User: What is the target, and where does the antibody meet it?

Model: It is an Alistipes protein containing a SecDF P1 head subdomain. The site is mostly loops and strands, mixing positively charged side chains with hydrophobic ones. Structures and binding changes here are all computed predictions, not laboratory measurements.

User: These are the sequences, numbered sequentially along each chain.

Target: MKWKSWAVIAIAVFTVACCGRHAKLPDGWYLLGAGSSEVLTPAIVTVHDFASLRVDSLSEAQGTFRYRITGQLNEEGTGRFARATEKAIGSRIAFLCDGRVVCTPAVHARIEDGNFLIVLEDDPGGVRTRRIYARLEAAMHGKRE

Starting Fv: VH: QVQLQESGPGLVAPSQSLSITCTVSGFSITDYSVNWVRQPPGKGLEWLGMILRDGSTDYNSALKSRLSISKDNSKSQVFLKMNSLHTDDTARYYCARLSDDDYTYWGQGTTLTVSS VL: DIVLTQSPASLSASVGETVTITCRASGNLLNRLAWYQQKQGKSPQLLVYYASSLADGVPSRFSGSGSGTQYSLKINSLQPDDFGSYYCQHHLQDYVTFGGGTKLEIK

Predicted structure:
């Protein structure tokens, strides 16, 4: 049985699942399919739904810093995010940036206040975090209309 | 109606392994995550790890090399395994459905003593 | 990882007093903070979730407040049944953390 032949014919399925770029997908939060391996479309929220972003640093015991992005959604985005996170309790959601899955945090409760975090697992010096922030911030300014 | 109940060996020698079972009723472990938390005598609560609906796991980074969490959906059971036990692992072990909302539930806990 | 620091570590108070326990975080919790009460020999019981929402069945003399990195649990008109240990707790994405606890002793 050659389900791999099926999968090869659906090459976009593998690239959509988490390998390589999701070039057609806007930056934003996405629900995941079974086994947390498939990004489900359309996005829950995109950069058009962001009201603000900031980069925070956390000091750690070794005198190093860990970086994260804190975001706030606008009113419409907040509503969609609350409904989606309610469905995703006990599961993961994914943040996509530049066609790549950046993080897949667990959802512990319905998120009603529109606040989200982007935290990278291995990002010494915050280089990737700051690059992601710069891209998202630029897109927000380009969407100010 | 929601209940979690832990069962374990009670007493284990150092360097051996711990295996504790959490039996769940009143909700499905295919719908909610389950967490493990321990409390040494007279000390605070320490999160050990969790298993999500899809079976993926997250662990306390300080203990990750010694921990394994798994589950059997058909039996409504979640399993905690910890290797290379030390006397410092003596604690009450809880399974819990933790949340940032009003639907948080804890088992009664089971005591593990690690002693020669 | 985010660290939760509770203060005081222990506290003695008389029945009828108002007490406040604090939880300081090493980073913004976005109000995703819970408070638990644990009586001797019992499992923890949820008091407050989402910084200020009171769990069902919890007396209104308990209240949670705060935002960002600073959170408080307040107990008005302290009752004999309120003594025990109190813990703050936060869910970070792939990780849960507890504060070190506060032991509340009557008298």
């Amino acid at each position: 049985m050659k389900w791999k032949s099926w999968a090869v014919i659906a090459i976009a399925v593998f690239t959509v699942a988490c390998c390589g770029r999701h070039a057609k997908l806007p930056d934003g939060w996405y629900l995941l399919g079974a086994g947390s391996s498939e990004v489900l479309t359309p996005a829950i929220v995109t950069v058009h739904d962001f009201a603000s972003l900031r980069v925070d640093s956390l000091s750690e015991a070794q005198g190093t810093f860990r970086y994260r992005i804190t975001g706030q959604l606008n009113e419409e985005g907040t509503g969609r995010f609350a409904r989606a996170t309610e469905k995703a309790i006990g599961s993961r959601i994914a943040f996509l940036c530049d066609g790549r899955v950046v993080c897949t945090p667990a959802v512990h409760a319905r998120i009603e206040d529109g606040n989200f975090l982007i935290v990278l697992e291995d990002d010494p010096g915050g280089v990737r975090t700051r690059r992601i922030y710069a891209r998202l911030e630029a897109a927000m300014h380009g969407k100010r209309e | 109606q929601v209940q979690l109940q832990e069962s374990g060996p009670g007493l284990v020698a150092p360097s051996q392994s711990l295996s504790i079972t959490c039996t769940v009723s009143g909700f499905s472990i295919t719908d909610y995550s389950v967490n493990w938390v321990r409390q040494p005598p007279g000390k605070g609560l320490e999160w050990l790890g969790m298993i999500l609906r899809d079976g993926s796991t997250d662990y306390n980074s300080a203990l990750k090399s010694r921990l394994s969490i798994s589950k059997d959906n058909s039996k409504s059971q979640v399993f905690l395994k910890m290797n290379s036990l030390h006397t410092d692992d003596t604690a009450r072990y809880y399974c819990a459905r933790l949340s940032d909302d009003d639907y948080t539930y804890w088992g009664q806990g089971t005591t593990l003593t690690v002693s020669s | 990882d985010i660290v939760l620091t509770q203060s005081p570590a222990s506290l003695s108070a008389s029945v009828g007093e108002t007490v406040t326990i604090t939880c300081r975080a090493s980073g913004n919790l976005l109000n995703r903070l819970a408070w638990y009460q644990q009586k001797q020999g019992k499992s923890p019981q949820l008091l407050v979730y989402y910084a200020s929402s009171l769990a069902d069945g919890v007396p209104s003399r308990f209240s949670g407040s705060g935002s960002g990195t600073q959170y408080s649990l307040k107990i008005n008109s302290l009752q004999p049944d309120d003594f025990g240990s109190y813990y703050c707790q936060h869910h970070l994405q792939d990780y849960v953390t507890f504060g070190g606890g506060t032991k509340l002793e009557i008298k």

How does mutating VH arginine 53 to tyrosine and VL histidine 91 to tyrosine alter recognition?

Model: Predicted recognition worsens sharply. In the parent, the best design so far, CDR-H2 Arg53 hydrogen-bonds to the target's Ile89–Ser91 loop, and CDR-L3 His91 rests against target His108. The variant cannot be placed reliably, so neither tyrosine can be singled out.

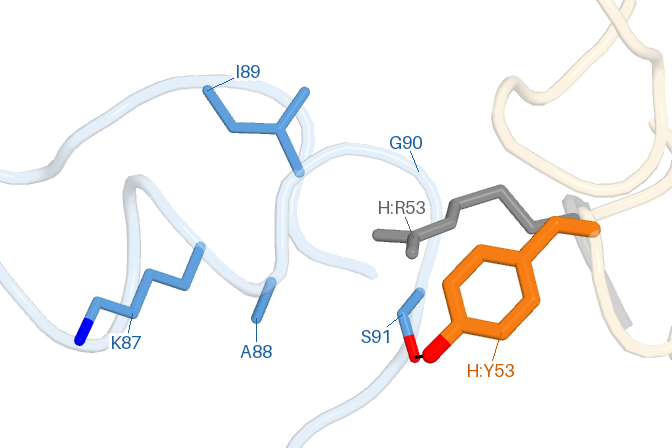
VH arginine 53 to tyrosine near target Ile89–Ser91, with the old side chain gray, the new orange and the target blue. Throughout, dashed lines are the polar contacts of just the one model drawn; some don't hold up in repeat predictions, and the text doesn't count them.

User: Up, down or flat: binding after VH serine 56 to proline and aspartate 58 to tyrosine, with VL leucine 30 to asparagine and tyrosine 50 to methionine?

Model: Far down, in the prediction. The parent's Ser56 and Asp58 hold target Arg92, Leu30 lies against target Thr70, Asn115 and Leu117, and Tyr50 hydrogen-bonds to target Asp113. The replacements look ill suited to those jobs, but no dependable complex emerges to confirm it.

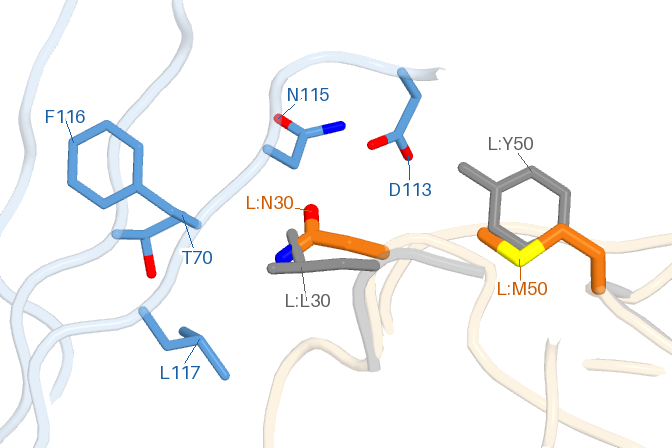
VL leucine 30 to asparagine and tyrosine 50 to methionine, overlaid on the parent's pose near target Asp113 and Leu117.

User: Is binding worse with VH serine 33 to threonine and serine 56 to aspartate, plus VL glycine 27 and leucine 30 to aspartate?

Model: Yes, it is predicted to be much worse. Ser33 and Gly27 only graze the target. Replacing Leu30 in CDR-L1 could put a charge against target Leu117, though the variant's placement is too uncertain to tell.

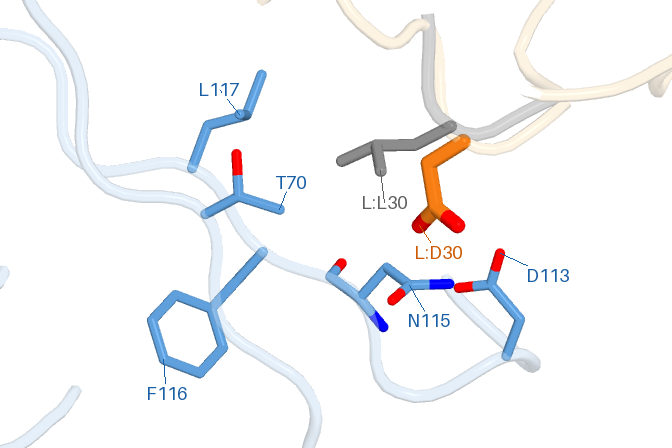
VL leucine 30 to aspartate, overlaid on the parent's pose near target Thr70, Asn115 and Leu117.

User: What happens to affinity with VH methionine 50 to isoleucine and threonine 57 to aspartate?

Model: Predicted affinity falls steeply. In CDR-H2, Met50 lies against target His108 and Thr57 brushes target Arg92. Branched isoleucine may fit less well than flexible methionine, but there is no trustworthy structure to check.

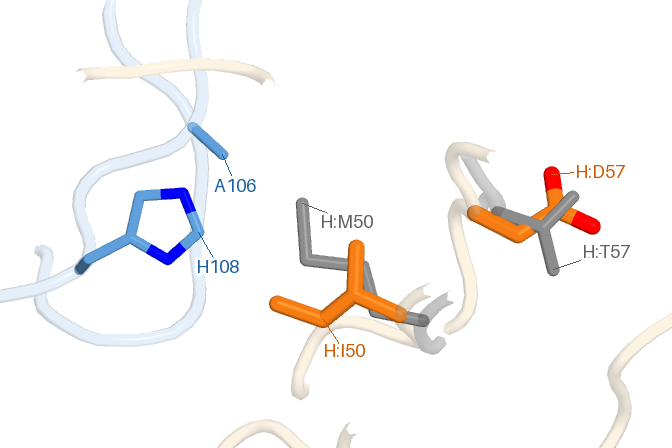
VH methionine 50 to isoleucine and threonine 57 to aspartate, with target Ala106 and His108.

User: How do VH aspartate 31 to glutamate and aspartate 54 to asparagine alter recognition?

Model: Modelled recognition worsens. Glu31 stays peripheral, and Asn54 keeps the hydrogen bond to target Ser36. Neighbouring VH Arg53 loses its hydrogen bond to target Ser91, which may contribute.

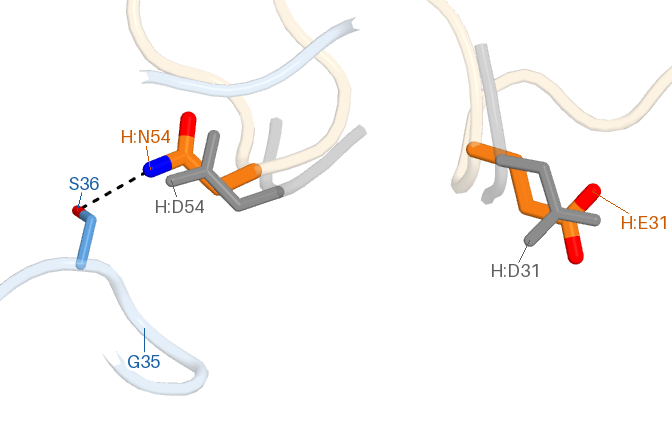
VH aspartate 31 to glutamate and aspartate 54 to asparagine, with target Gly35 and Ser36.

User: Up, down or flat after VH aspartate 100 to asparagine and VL glutamine 93 to phenylalanine?

Model: Predicted binding is up, and this becomes the parent. In CDR-L3, Phe93 trades glutamine's hydrogen bond to the target Leu117 backbone for packing against that residue, while still touching target Pro105. A ring plausibly suits this hydrophobic patch, though Asn100, at the interface's edge, could also contribute.

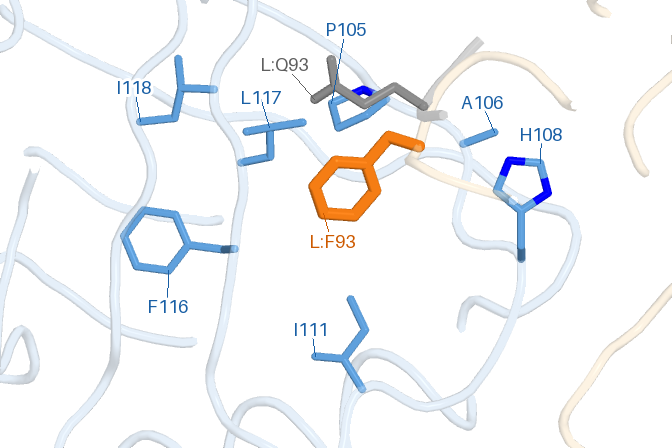
VL glutamine 93 to phenylalanine among target Pro105, His108 and Leu117.

User: Is binding worse with VH arginine 53 to lysine, plus VL arginine 32 to tyrosine, leucine 92 to phenylalanine and aspartate 94 to asparagine?

Model: No, it is predicted to be better, and all four carry forward. Leu92 touched target Leu117, whereas Phe92 also reaches Ile111, Asn115 and Phe116. Tyr32 replaces a salt bridge to target Asp113 with a hydrogen bond. Lys53 still holds target Gly90, while Asn94 loses a hydrogen bond to target Ala106.

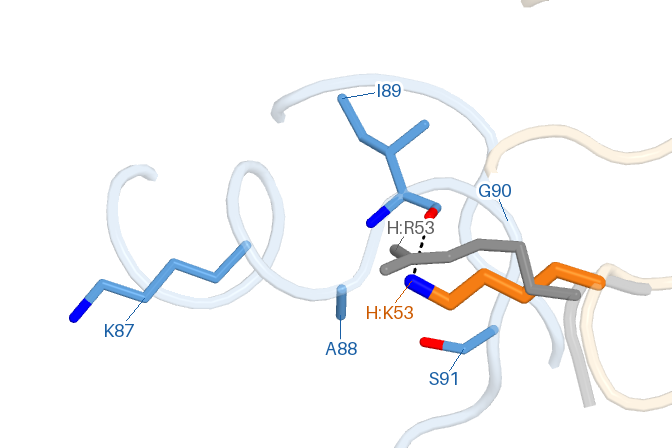
VH arginine 53 to lysine beside target Lys87–Ser91.

User: What happens to affinity with VH serine 56 to threonine and aspartate 58 to serine, plus VL leucine 30 to histidine and phenylalanine 93 to serine?

Model: Computed affinity falls sharply, and no convincing complex forms. Serines can replace neither Asp58's salt bridge to target Arg92 nor Phe93's broad hydrophobic contact, so either loss could matter.

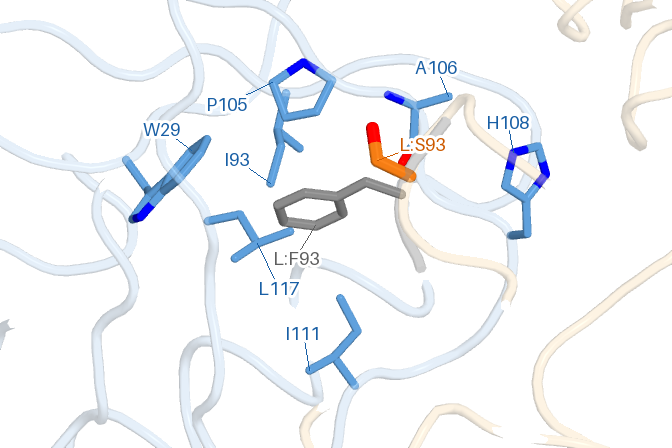
VL phenylalanine 93 to serine, overlaid on the parent's pose near target Trp29, Pro105 and Leu117.

User: How does VL histidine 91 to isoleucine alter recognition?

Model: Predicted recognition improves, giving a new parent. Both side chains sit against target His108, and VL Tyr95 now reaches target Arg68. An aliphatic residue may fit this spot better, though the contacts change little.

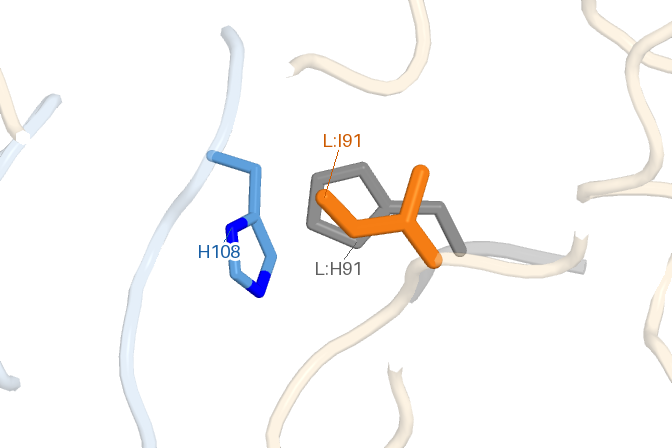
VL histidine 91 to isoleucine beside target His108.

User: Up, down or flat after VH lysine 53 to arginine and VL tyrosine 32 to arginine?

Model: Flat, by prediction, so the parent stays. Arg53 adds hydrogen bonds to the target's Lys87 and Ile89 backbone, and Arg32 restores the Asp113 salt bridge, while VL Phe92 loses some packing. Since reversing both costs little, their earlier variant probably owed its gain to VL Phe92 or Asn94.

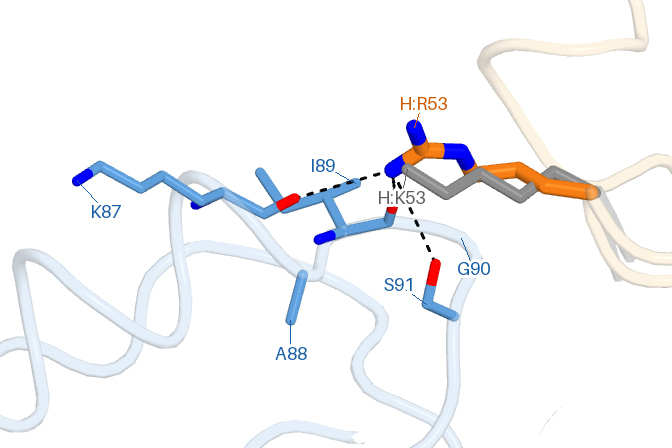
VH lysine 53 to arginine beside target Lys87–Ser91.

User: Is the VH threonine 57 to glutamine variant worse than the parent?

Model: No, it is predicted to be equivalent, and is not kept. Both residues hydrogen-bond to target Arg92 through their backbone, which probably explains the tolerance.

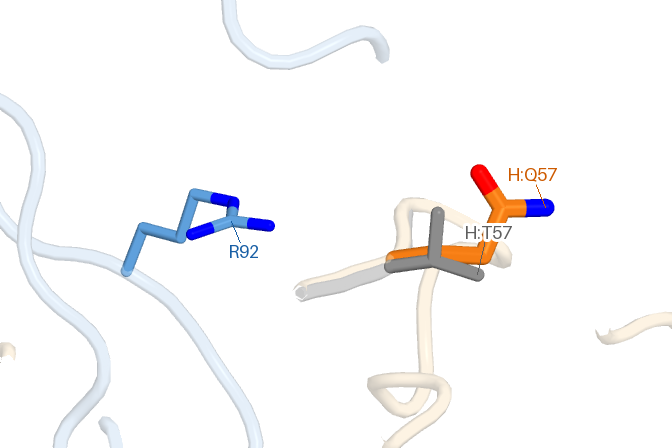
VH threonine 57 to glutamine beside target Arg92.

User: What happens to affinity with VH lysine 53 to arginine, plus VL isoleucine 91 to histidine, phenylalanine 92 to leucine and phenylalanine 93 to glutamine?

Model: Predicted affinity falls a long way. His91 and Gln93 add hydrogen bonds, but CDR-L3 loses its packing against target Trp29, Ile111 and Phe116, and VL Tyr95 loses its contacts too. Arg53 was tolerated earlier, so hydrophobic burial by CDR-L3 seems to outweigh those bonds.

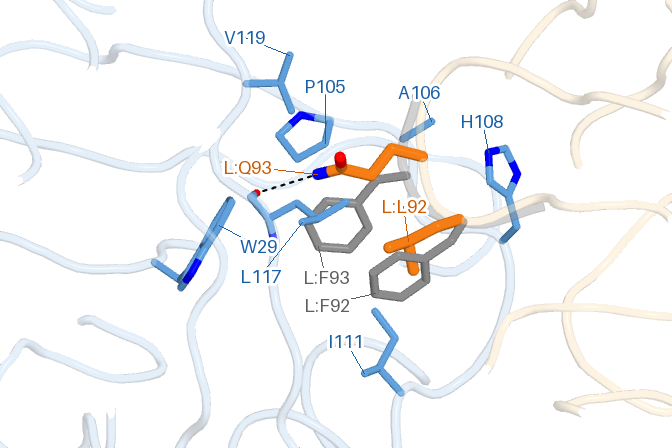
VL phenylalanine 92 to leucine and phenylalanine 93 to glutamine near target Trp29, Ile111 and Leu117.

User: How is recognition altered by VH aspartate 54 to threonine, plus VL glycine 27 to leucine, tyrosine 32 to tryptophan and isoleucine 91 to phenylalanine?

Model: It worsens in the model. Leu27 and Trp32 add packing, and Phe91 still meets target His108. However, Thr54 drops the hydrogen bond to target Ser36, and neighbouring CDR-H2 contacts loosen, perhaps outweighing those gains.

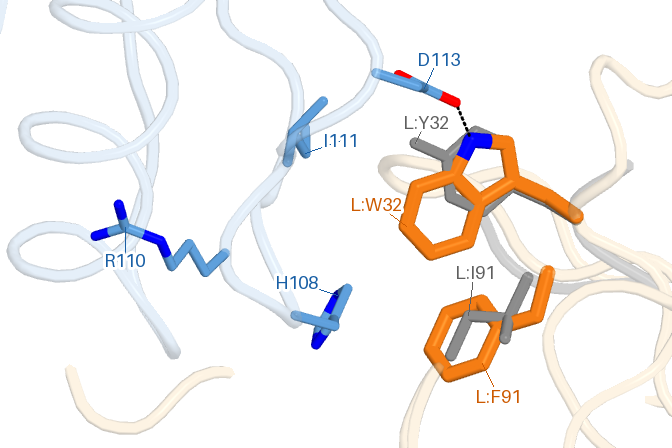
VL tyrosine 32 to tryptophan and isoleucine 91 to phenylalanine near target His108, Ile111 and Asp113.

User: Up, down or flat after VL isoleucine 91 to valine?

Model: Predicted binding is flat, and isoleucine stays. Valine also touches target His108, suggesting either branched aliphatic side chain suffices.

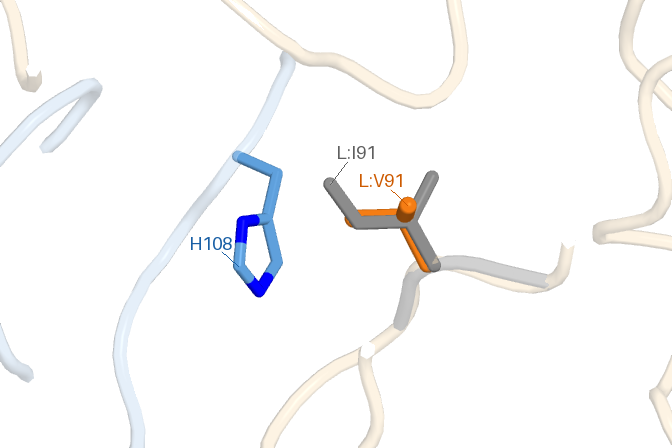
VL isoleucine 91 to valine beside target His108.

User: Is binding worse with VH aspartate 54 to tryptophan, serine 56 to threonine and serine 99 to aspartate, plus VL asparagine 28 to leucine?

Model: No, the prediction is equivalent, so the parent stands. Trp54 swaps the hydrogen bond to target Ser36 for packing on Ala34 and Gly35. Asp99 loses its bond to target His108, but VH Asn100 gains one. Thr56 and Leu28 keep their bonds to target Arg92 and Arg68, respectively.

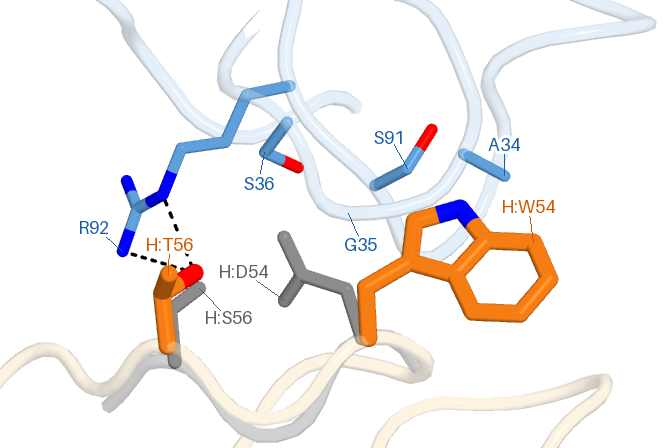
VH aspartate 54 to tryptophan and serine 56 to threonine near target Gly35, Ser36 and Arg92.

User: Which design is best overall?

Model: The one carrying VH Lys53 and Asn100 with VL Tyr32, Ile91, Phe92, Phe93 and Asn94. It is predicted to bind far better than the starting Fv.

Final Fv: VH: QVQLQESGPGLVAPSQSLSITCTVSGFSITDYSVNWVRQPPGKGLEWLGMILKDGSTDYNSALKSRLSISKDNSKSQVFLKMNSLHTDDTARYYCARLSNDDYTYWGQGTTLTVSS VL: DIVLTQSPASLSASVGETVTITCRASGNLLNYLAWYQQKQGKSPQLLVYYASSLADGVPSRFSGSGSGTQYSLKINSLQPDDFGSYYCQHIFFNYVTFGGGTKLEIK

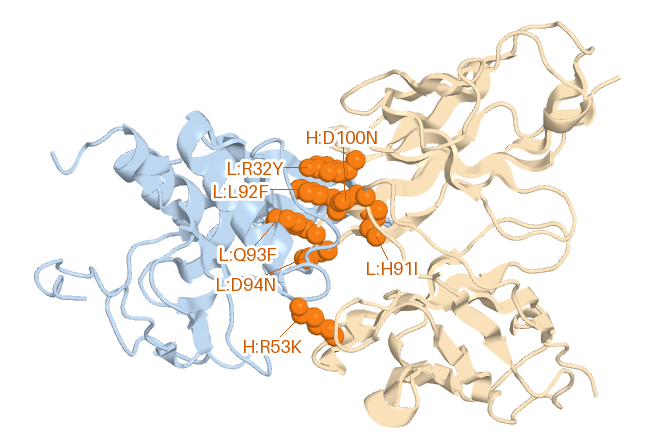
The final complex, with the target pale blue, the binder pale orange and changed side chains as orange spheres.

User: What does this target want from a binder?

Model: The predictions favor a hydrophobic CDR-L3: isoleucine or valine at VL 91 against target His108, and phenylalanines at VL 92 and 93 over target Ile111, Phe116 and Leu117. Around it they favor polar partners: lysine or arginine at VH 53 for the target's Gly90 loop, serine or threonine at VH 56 and aspartate at VH 58 for target Arg92, and tyrosine or arginine at VL 32 for target Asp113.

They disfavor polar replacements at VL 30 and 93, and losing VH Met50 or Asp58, although each of those was tested only alongside other mutations.